# Side-chain swaps in a minibinder against type-4 uracil-DNA glycosylase

The target is a type-4 uracil-DNA glycosylase from Betaproteobacteria.

Target sequence: MLSRDDVYKELGIAPAWRLRDTASEARAPVCGWEQLSDAVAHCTRCRLAATRTQGVLGVGDREADWLVVGEAPGADEDRLGEPFVGKAGKLLDAMLASIGIARGDNVYITNVLKSRPPGNRDPEADEVAACMPYLLAQIDLVKPKLILALGRFAAQSLLATDAALGSLRGRVHSFQNIPLVVTYHPAYLLRNLPDKARAWEDLCLARRTIQRL

Starting binder sequence: DDDDDDDDYDYSAADFLMDIAKSYSGLREEDGVSEEEIREALRNASPPEKRRFLDAVAAGDREAARAIVREFLSR

Modelled complex:
């Protein structure tokens, strides 16, 4: 069983005073989108490579102000090669439209994992550790003004916390000086009508936050 | 024969907001406003206007919610 400290070691994250001691922990971002896309397409860094149909990098405006980060590809995403194309994706598109933005129109959408876990099971710590460098490279390339984290895994991975989703909502966090707002994952919202109202509040907070920049 | 391109392809911002409105106990068709009227009002409403409508519904202020829908439809 991995502790929180073991998870940090697998992610290549250490206290700031030690981050310069290992070359693997100081890994440089992939230089461009083509190189990043190729790396994800051929990736074998974790066991999900053996069971996925393909890697799912992301979709949308590569110079977007809004970066939307979910958990992992589901079955439809794995088959089609694009994030959020199933029913949860339709709900996400409606949520973004409700605040006046759209997939590919100043929005870039991705997941923490680029590979589908079999049976849509939860990501495991070593899978997140192996895949997180791709997300960090995407953040460096997109240079968003705001990150919208969808669900527990995205929020906890980006904020390096084990705090519950409920305690992370309603506030503006920071990731590398980029405002970050947390809300529910759309897949959860498909089954949880009352929490759509809470997600609406989170979306309004995110919109206000980016408009003040 | 147009049913083939129905709910799965047409889930919209208005559908999302309608689901939220329906989850509150404060707005029903018997309030003199149909679901279709609400959807049309919301289709062109700005995000602050969508917020104003949903706040009225959340507060259970049926008269305010109805007045807001009629306001949006009249323009």

All structures and binding outcomes described here are computed, not measured.

## S12->R

The S12->R variant is predicted to lose affinity relative to the starting design, which remains the running best. Binder position 12 lies in a loop, where serine and arginine alike only graze target A94. The long, charged side chain finds no new partner, while the neighbouring binder residue A13 loses its contact with target S98. This local disturbance may account for the loss.

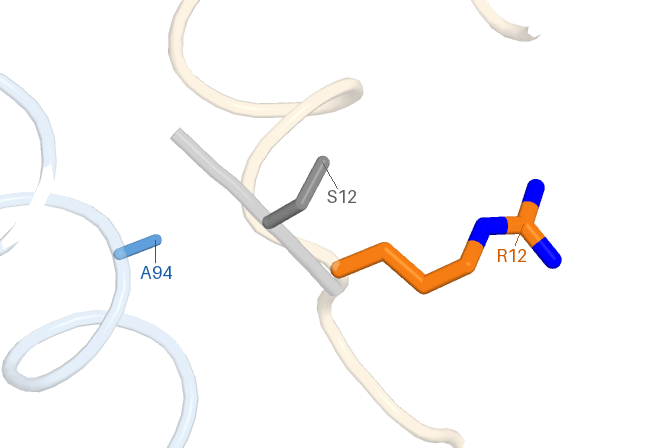
Binder swap S12->R beside target A94, with the old side chain in gray, the new one in orange and the target in blue. These views use one predicted model apiece and draw its polar contacts as dashes; a bond that most other predictions lack is treated as absent in the text.

## F16->R

For F16->R, the prediction is that binding deteriorates sharply. In the running best, F16 projects from binder helix 1 into a largely nonpolar patch formed by target L91, M95, S98, K196, W200 and L203. With arginine there, the binder cannot be placed reliably on the target. Burying a charge among such neighbours is probably costly, as is giving up the ring.

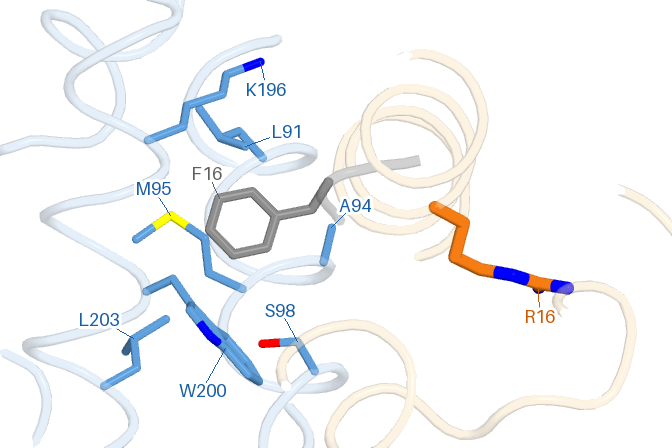
F16->R, with the variant laid onto the earlier design's pose, among target residues including L91, M95, W200 and L203.

## A13->W

The A13->W variant is modelled as a far worse binder than the running best. The methyl group of A13, on binder helix 1, rests against target A97 and S98. Tryptophan keeps these contacts and also reaches target A94, but binder R51 loses both its contact with target W200 and its salt bridge to target E201. The bulky indole may disturb how the rest of the binder sits, so that a local gain in contact is paid for elsewhere.

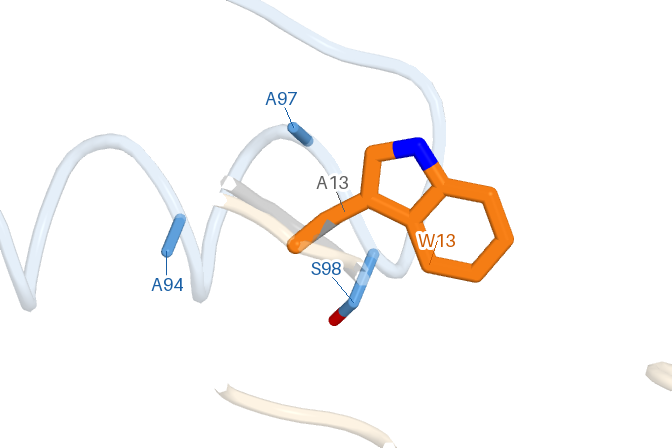
A13->W beside target A94, A97 and S98.

## F16->L

In silico, F16->L should lower affinity greatly. Leucine preserves the hydrophobic character of this binder position, yet the variant has no dependable bound arrangement. Hydrophobicity alone therefore seems insufficient: a smaller, branched side chain may fail to cover the surface that the ring spans from target L91 and M95 to W200 and L203.

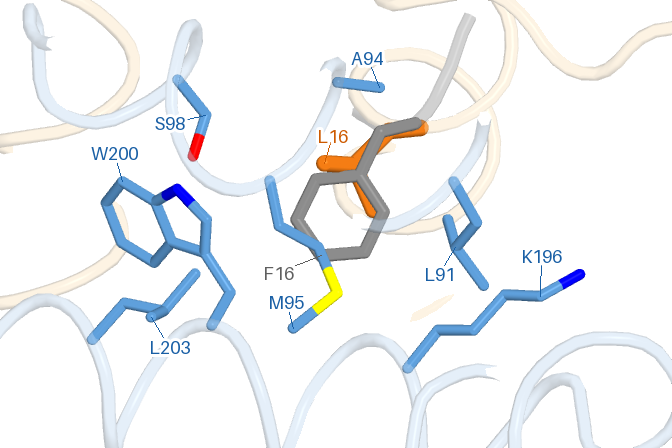
F16->L among target residues including L91, M95, W200 and L203.

## F16->A

The F16->A variant is expected to lose much of its affinity. Alanine suits a helix well, but it removes the whole ring that lies against target M95, W200 and their neighbours, and the binder's placement becomes uncertain. An unfilled space in the interface is a likely cause.

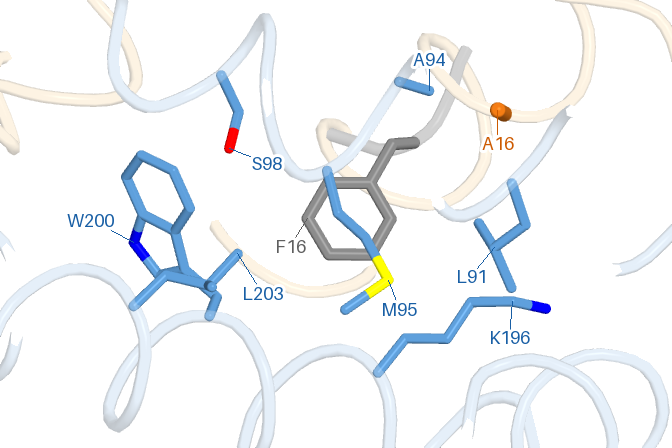
F16->A with nearby target residues including M95, S98 and W200.

## F16->I

With F16->I, predicted binding deteriorates severely, and no well-defined complex emerges. Isoleucine offers more nonpolar surface than alanine, but it branches close to the backbone. It probably cannot reproduce the reach and flat face that phenylalanine presents to the patch around target M95 and W200.

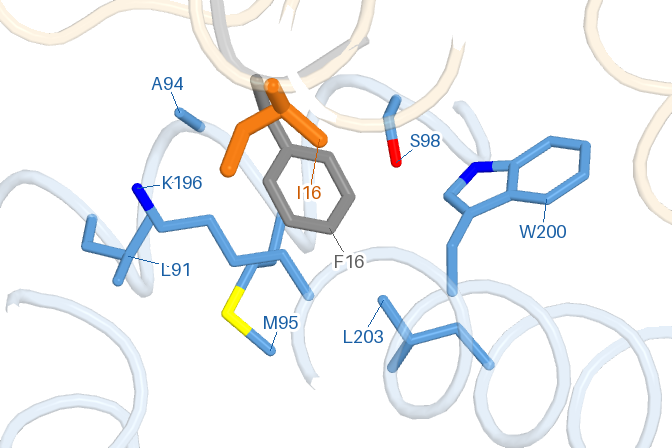
F16->I among target residues including L91, M95, K196 and W200.

## D19->R

The D19->R variant is computed to be a much poorer binder than the running best. D19, on binder helix 1, lies against target L193 and K196 and forms a salt bridge with that lysine. After the swap, the binding geometry is unresolved. Reversing the charge plausibly turns an attraction into a repulsion, although the greater size of arginine may also matter.

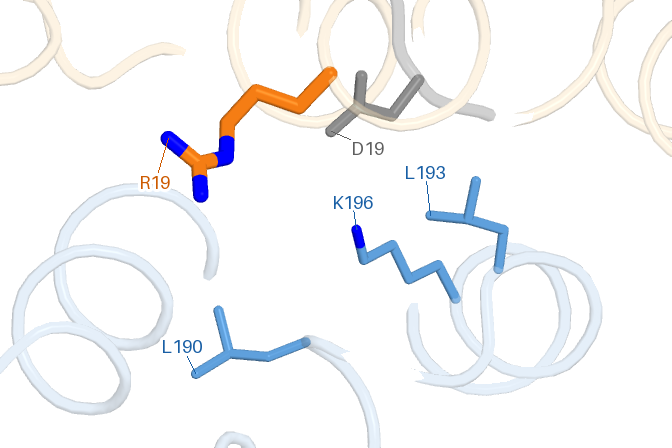
D19->R near target L190, L193 and K196.

## F16->H

By calculation, F16->H should reduce affinity by a wide margin. Histidine retains a flat aromatic ring, but the contacts of binder F16 again give way to an uncertain placement. Being smaller and more polar, the imidazole is presumably a poor match for target L91, M95 and L203, so aromaticity alone also seems insufficient.

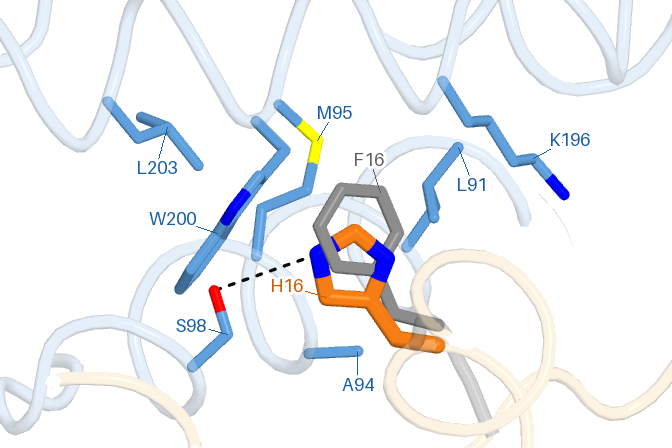
F16->H among target residues including L91, M95, W200 and L203.

## F16->V

The F16->V variant is predicted to suffer a large loss of affinity, leaving the starting design as the running best. Valine is short and branched, and it yields no trustworthy model of the complex. Together with the other swaps at binder position 16, this suggests that the patch around target M95 and W200 needs size, flatness and nonpolar character at once.

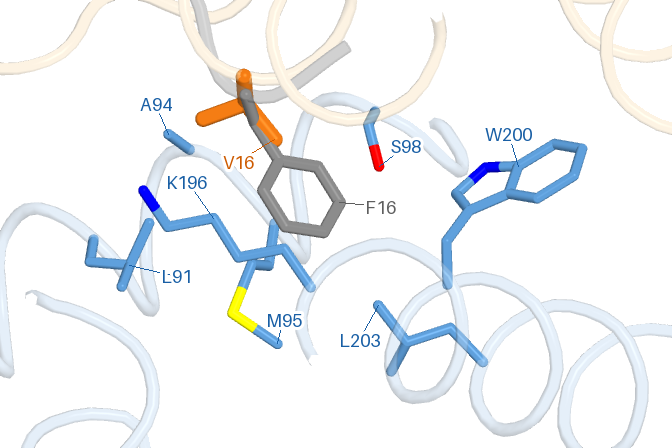
F16->V with target residues including M95, S98, W200 and L203.

## F72->V

For F72->V, the prediction is that binding improves, and the variant becomes the running best. Position 72 lies on binder helix 4, where neither phenylalanine nor valine makes lasting contact with the target. The contacts do not explain the gain, though an indirect effect on the binder's own helices is possible. V72 is carried forward.

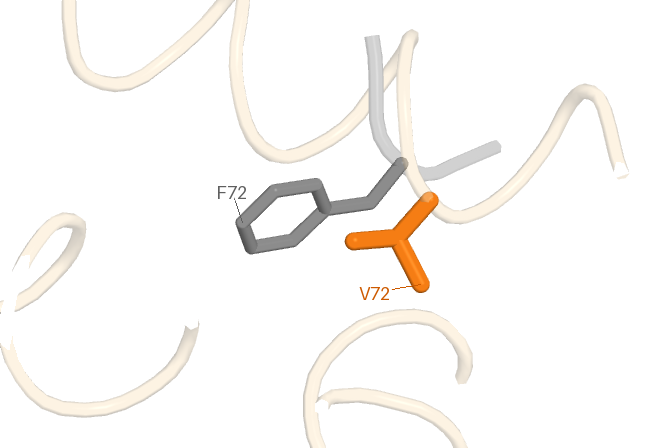
F72->V in the binder, with no target residue close enough to be drawn.

## K50->R

The K50->R variant is modelled as a better binder than the running best, and R50 is carried forward with V72. Before the swap, K50 on binder helix 3 leans against target W200. Arginine keeps that contact and adds hydrogen bonds to the backbone of target A97 and S98. Its flat guanidinium group is well suited to donating hydrogen bonds to carbonyl oxygens while lying beside an aromatic ring. This gain appears to outweigh the loss of a salt bridge between binder D8 and target K87.

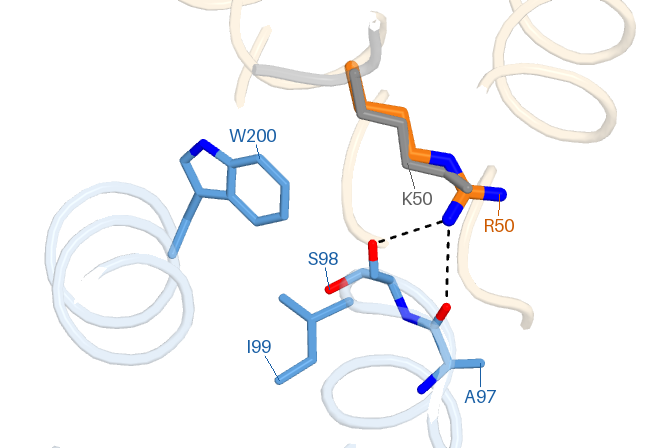
K50->R beside target A97, S98, I99 and W200.

## D19->W

In silico, D19->W should lower affinity steeply. Binder D19 touches target L193 and pairs with target K196, whereas the tryptophan variant has no clear position on the target. A large ring might seem a good neighbour for leucine, but it cannot form the salt bridge. As with arginine here, both the missing negative charge and the added bulk may contribute.

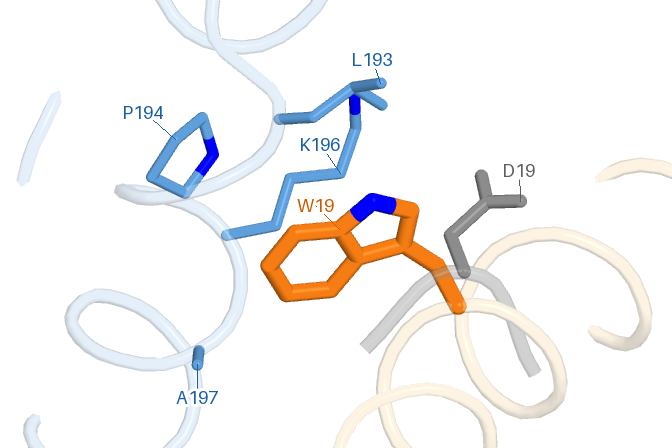
D19->W near target L193, P194, K196 and A197.

## L17->Y and R51->S

The variant combining L17->Y and R51->S is expected to lose affinity, and neither swap is kept. On binder helix 1, L17 contacts target S98 and W200; tyrosine instead lies against target A94 and S98 and hydrogen-bonds to the A94 backbone. On binder helix 3, R51 contacts target W200 and C204 and pairs with E201, though it sits near the like charge of target R208. Serine exchanges these for contact with target I99 and hydrogen bonds to target R207 and the S98 backbone.

The binder also shifts. Its F16, D19 and Y24 gain contacts with target A94, K196 and W200, respectively. Meanwhile, binder Y11 loses its contact with target A94 and its hydrogen bond to target K196, and binder A13 parts from target A97. The new interactions apparently fail to repay those lost, but the cost cannot be assigned to either swap alone.

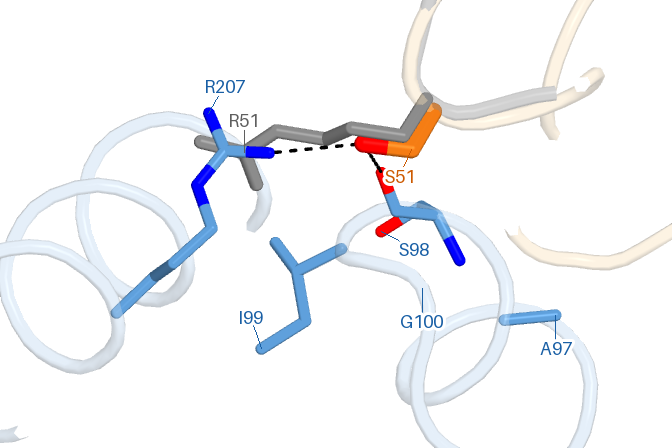
R51->S, with the old binder laid onto the new pose, near target A97, S98, I99, G100 and R207.

## Y24->I and R50->Q

With Y24->I and R50->Q together, predicted binding deteriorates greatly. At position 24 of binder helix 1, isoleucine keeps tyrosine's contact with target A197. Glutamine at binder position 50 only brushes target S98 and W200, without arginine's hydrogen bonds to the target backbone, and binder P47 loses contact with target I99. The shorter, neutral glutamine is a plausible cause, but its effect is not separated from that of Y24->I.

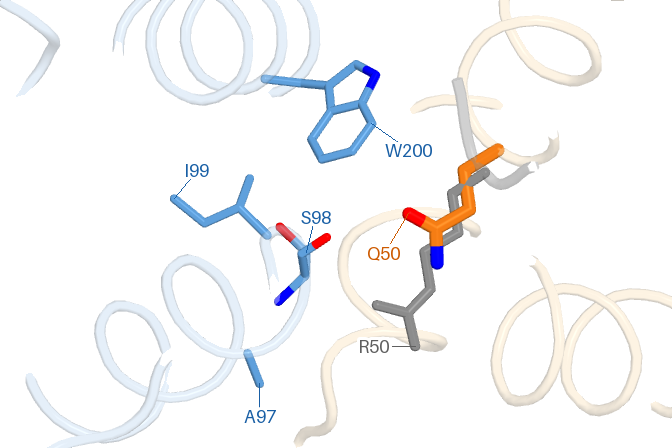
R50->Q beside target A97, S98, I99 and W200.

## D19->N and R50->D

The variant carrying D19->N and R50->D is computed to bind far less well than the running best. Its placement is too uncertain for new contacts to be assigned. Asparagine keeps the size of binder D19 but lacks the charge that pairs with target K196. Aspartate at binder position 50 cannot donate the hydrogen bonds that arginine makes to the backbone of target A97 and S98. Either change, or both, could be responsible.

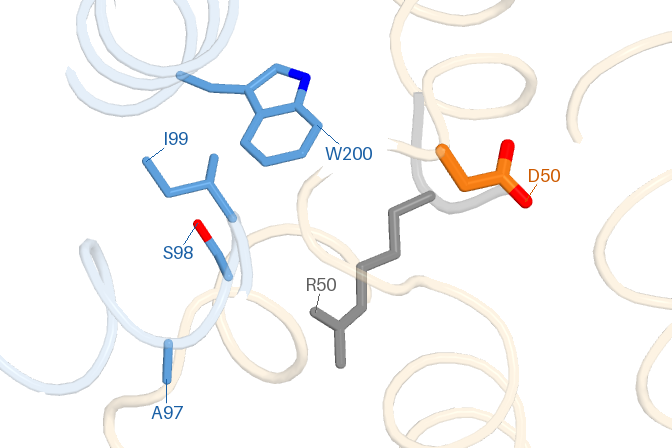
R50->D, with the variant laid onto the earlier design's pose, near target A97, S98, I99 and W200.

## A13->L

By calculation, A13->L should weaken binding severely. Leucine keeps alanine's contacts with target A97 and S98, but others along binder helix 1 change. Binder F16 gains contact with target A94, and binder D19 with target K196; however, binder F16 and L17 both lose target W200, and L17 also loses target S98. As with tryptophan, extra bulk at position 13 seems to keep the binder from seating fully against target W200.

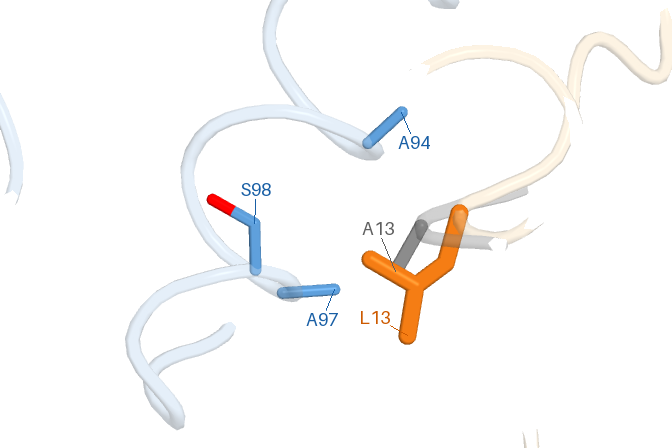
A13->L beside target A94, A97 and S98.

## R51->K

The R51->K variant is predicted to keep about the affinity of the running best, which stays unchanged. Lysine retains the positive charge but only skims target W200, C204 and R208, and it lacks arginine's salt bridge to target E201. The contacts of binder R51 may therefore bring little net benefit, perhaps because repulsion from target R208 offsets them.

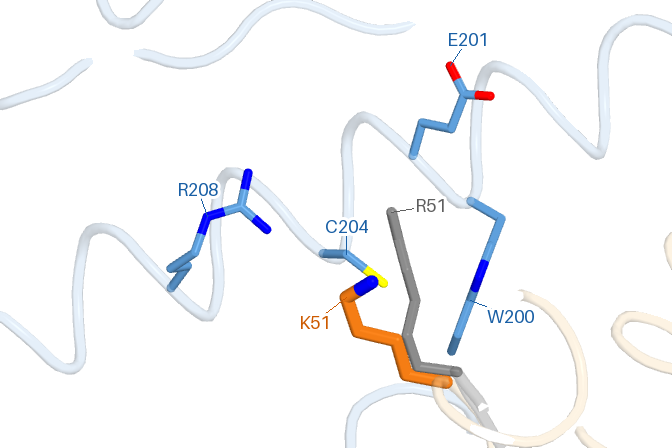
R51->K near target W200, E201, C204 and R208.

## P47->V and P48->D

For P47->V with P48->D, predicted binding improves, and the variant becomes the running best. Both positions lie on binder helix 3. V47 preserves the contacts of proline with target I99 and R207, while D48 turns a glancing contact with target R207 into a salt bridge. That charge pair is an appealing explanation, but replacing the prolines may also alter the helix, and neither swap is tested alone.

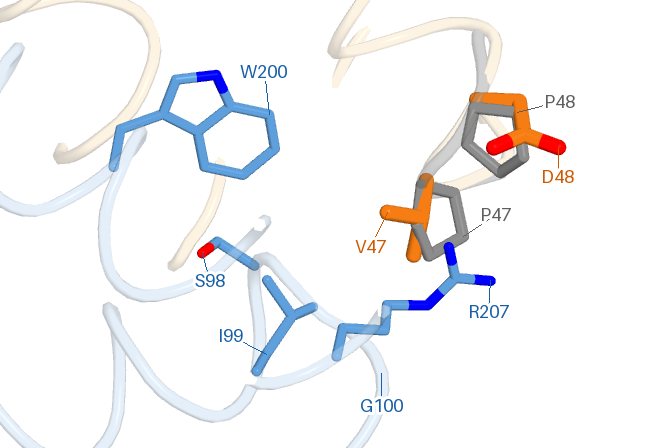
P47->V and P48->D near target S98, I99, G100, W200 and R207.

## The design with P47->V, P48->D, K50->R and F72->V

The best design overall carries these four swaps. It is predicted to bind far better than the starting design, and its interface is modelled with confidence.

Final binder sequence: DDDDDDDDYDYSAADFLMDIAKSYSGLREEDGVSEEEIREALRNASVDERRRFLDAVAAGDREAARAIVREVLSR

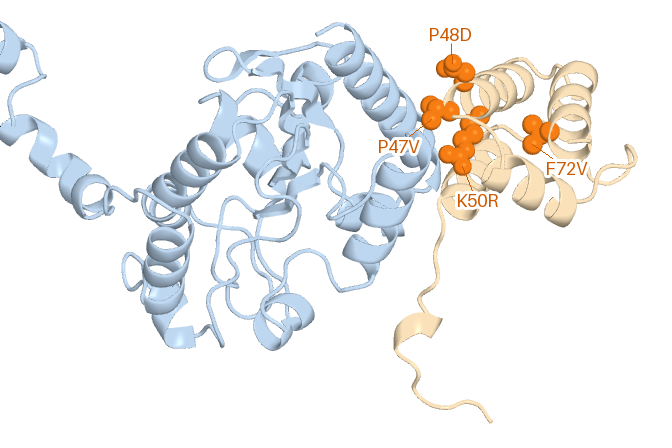
The whole final complex, with the target in pale blue, the binder in pale orange and the side chains that differ from the start as orange spheres.

## What this target wants from a binder

The predictions favor a binder whose helices 1 and 3 cover the helical target surface around M95, S98 and W200. On binder helix 1, they favor phenylalanine at position 16, a small side chain such as alanine at 13, and aspartate at 19 to pair with target K196. Binder L17, I20 and L54 add nonpolar contact with target W200. Binder Y9, Y11, S23 and Y24 extend the interface, although none of these supporting positions is varied alone.

On binder helix 3, the predictions favor arginine at 50, which touches target W200 and hydrogen-bonds to the target backbone at A97 and S98. They also favor, as a pair, valine at 47 against target I99 and aspartate at 48 opposite target R207. Binder position 51 accepts lysine as well as arginine, and its salt bridge to target E201 is absent from the final design. Valine at binder position 72 is favored for reasons the contacts do not reveal.

The predictions weigh against smaller, polar or charged replacements for binder F16, bulk at position 13, and large, nonacidic residues at 19. They also caution against judging a swap by its new contacts alone, since these can come at the expense of others across the interface.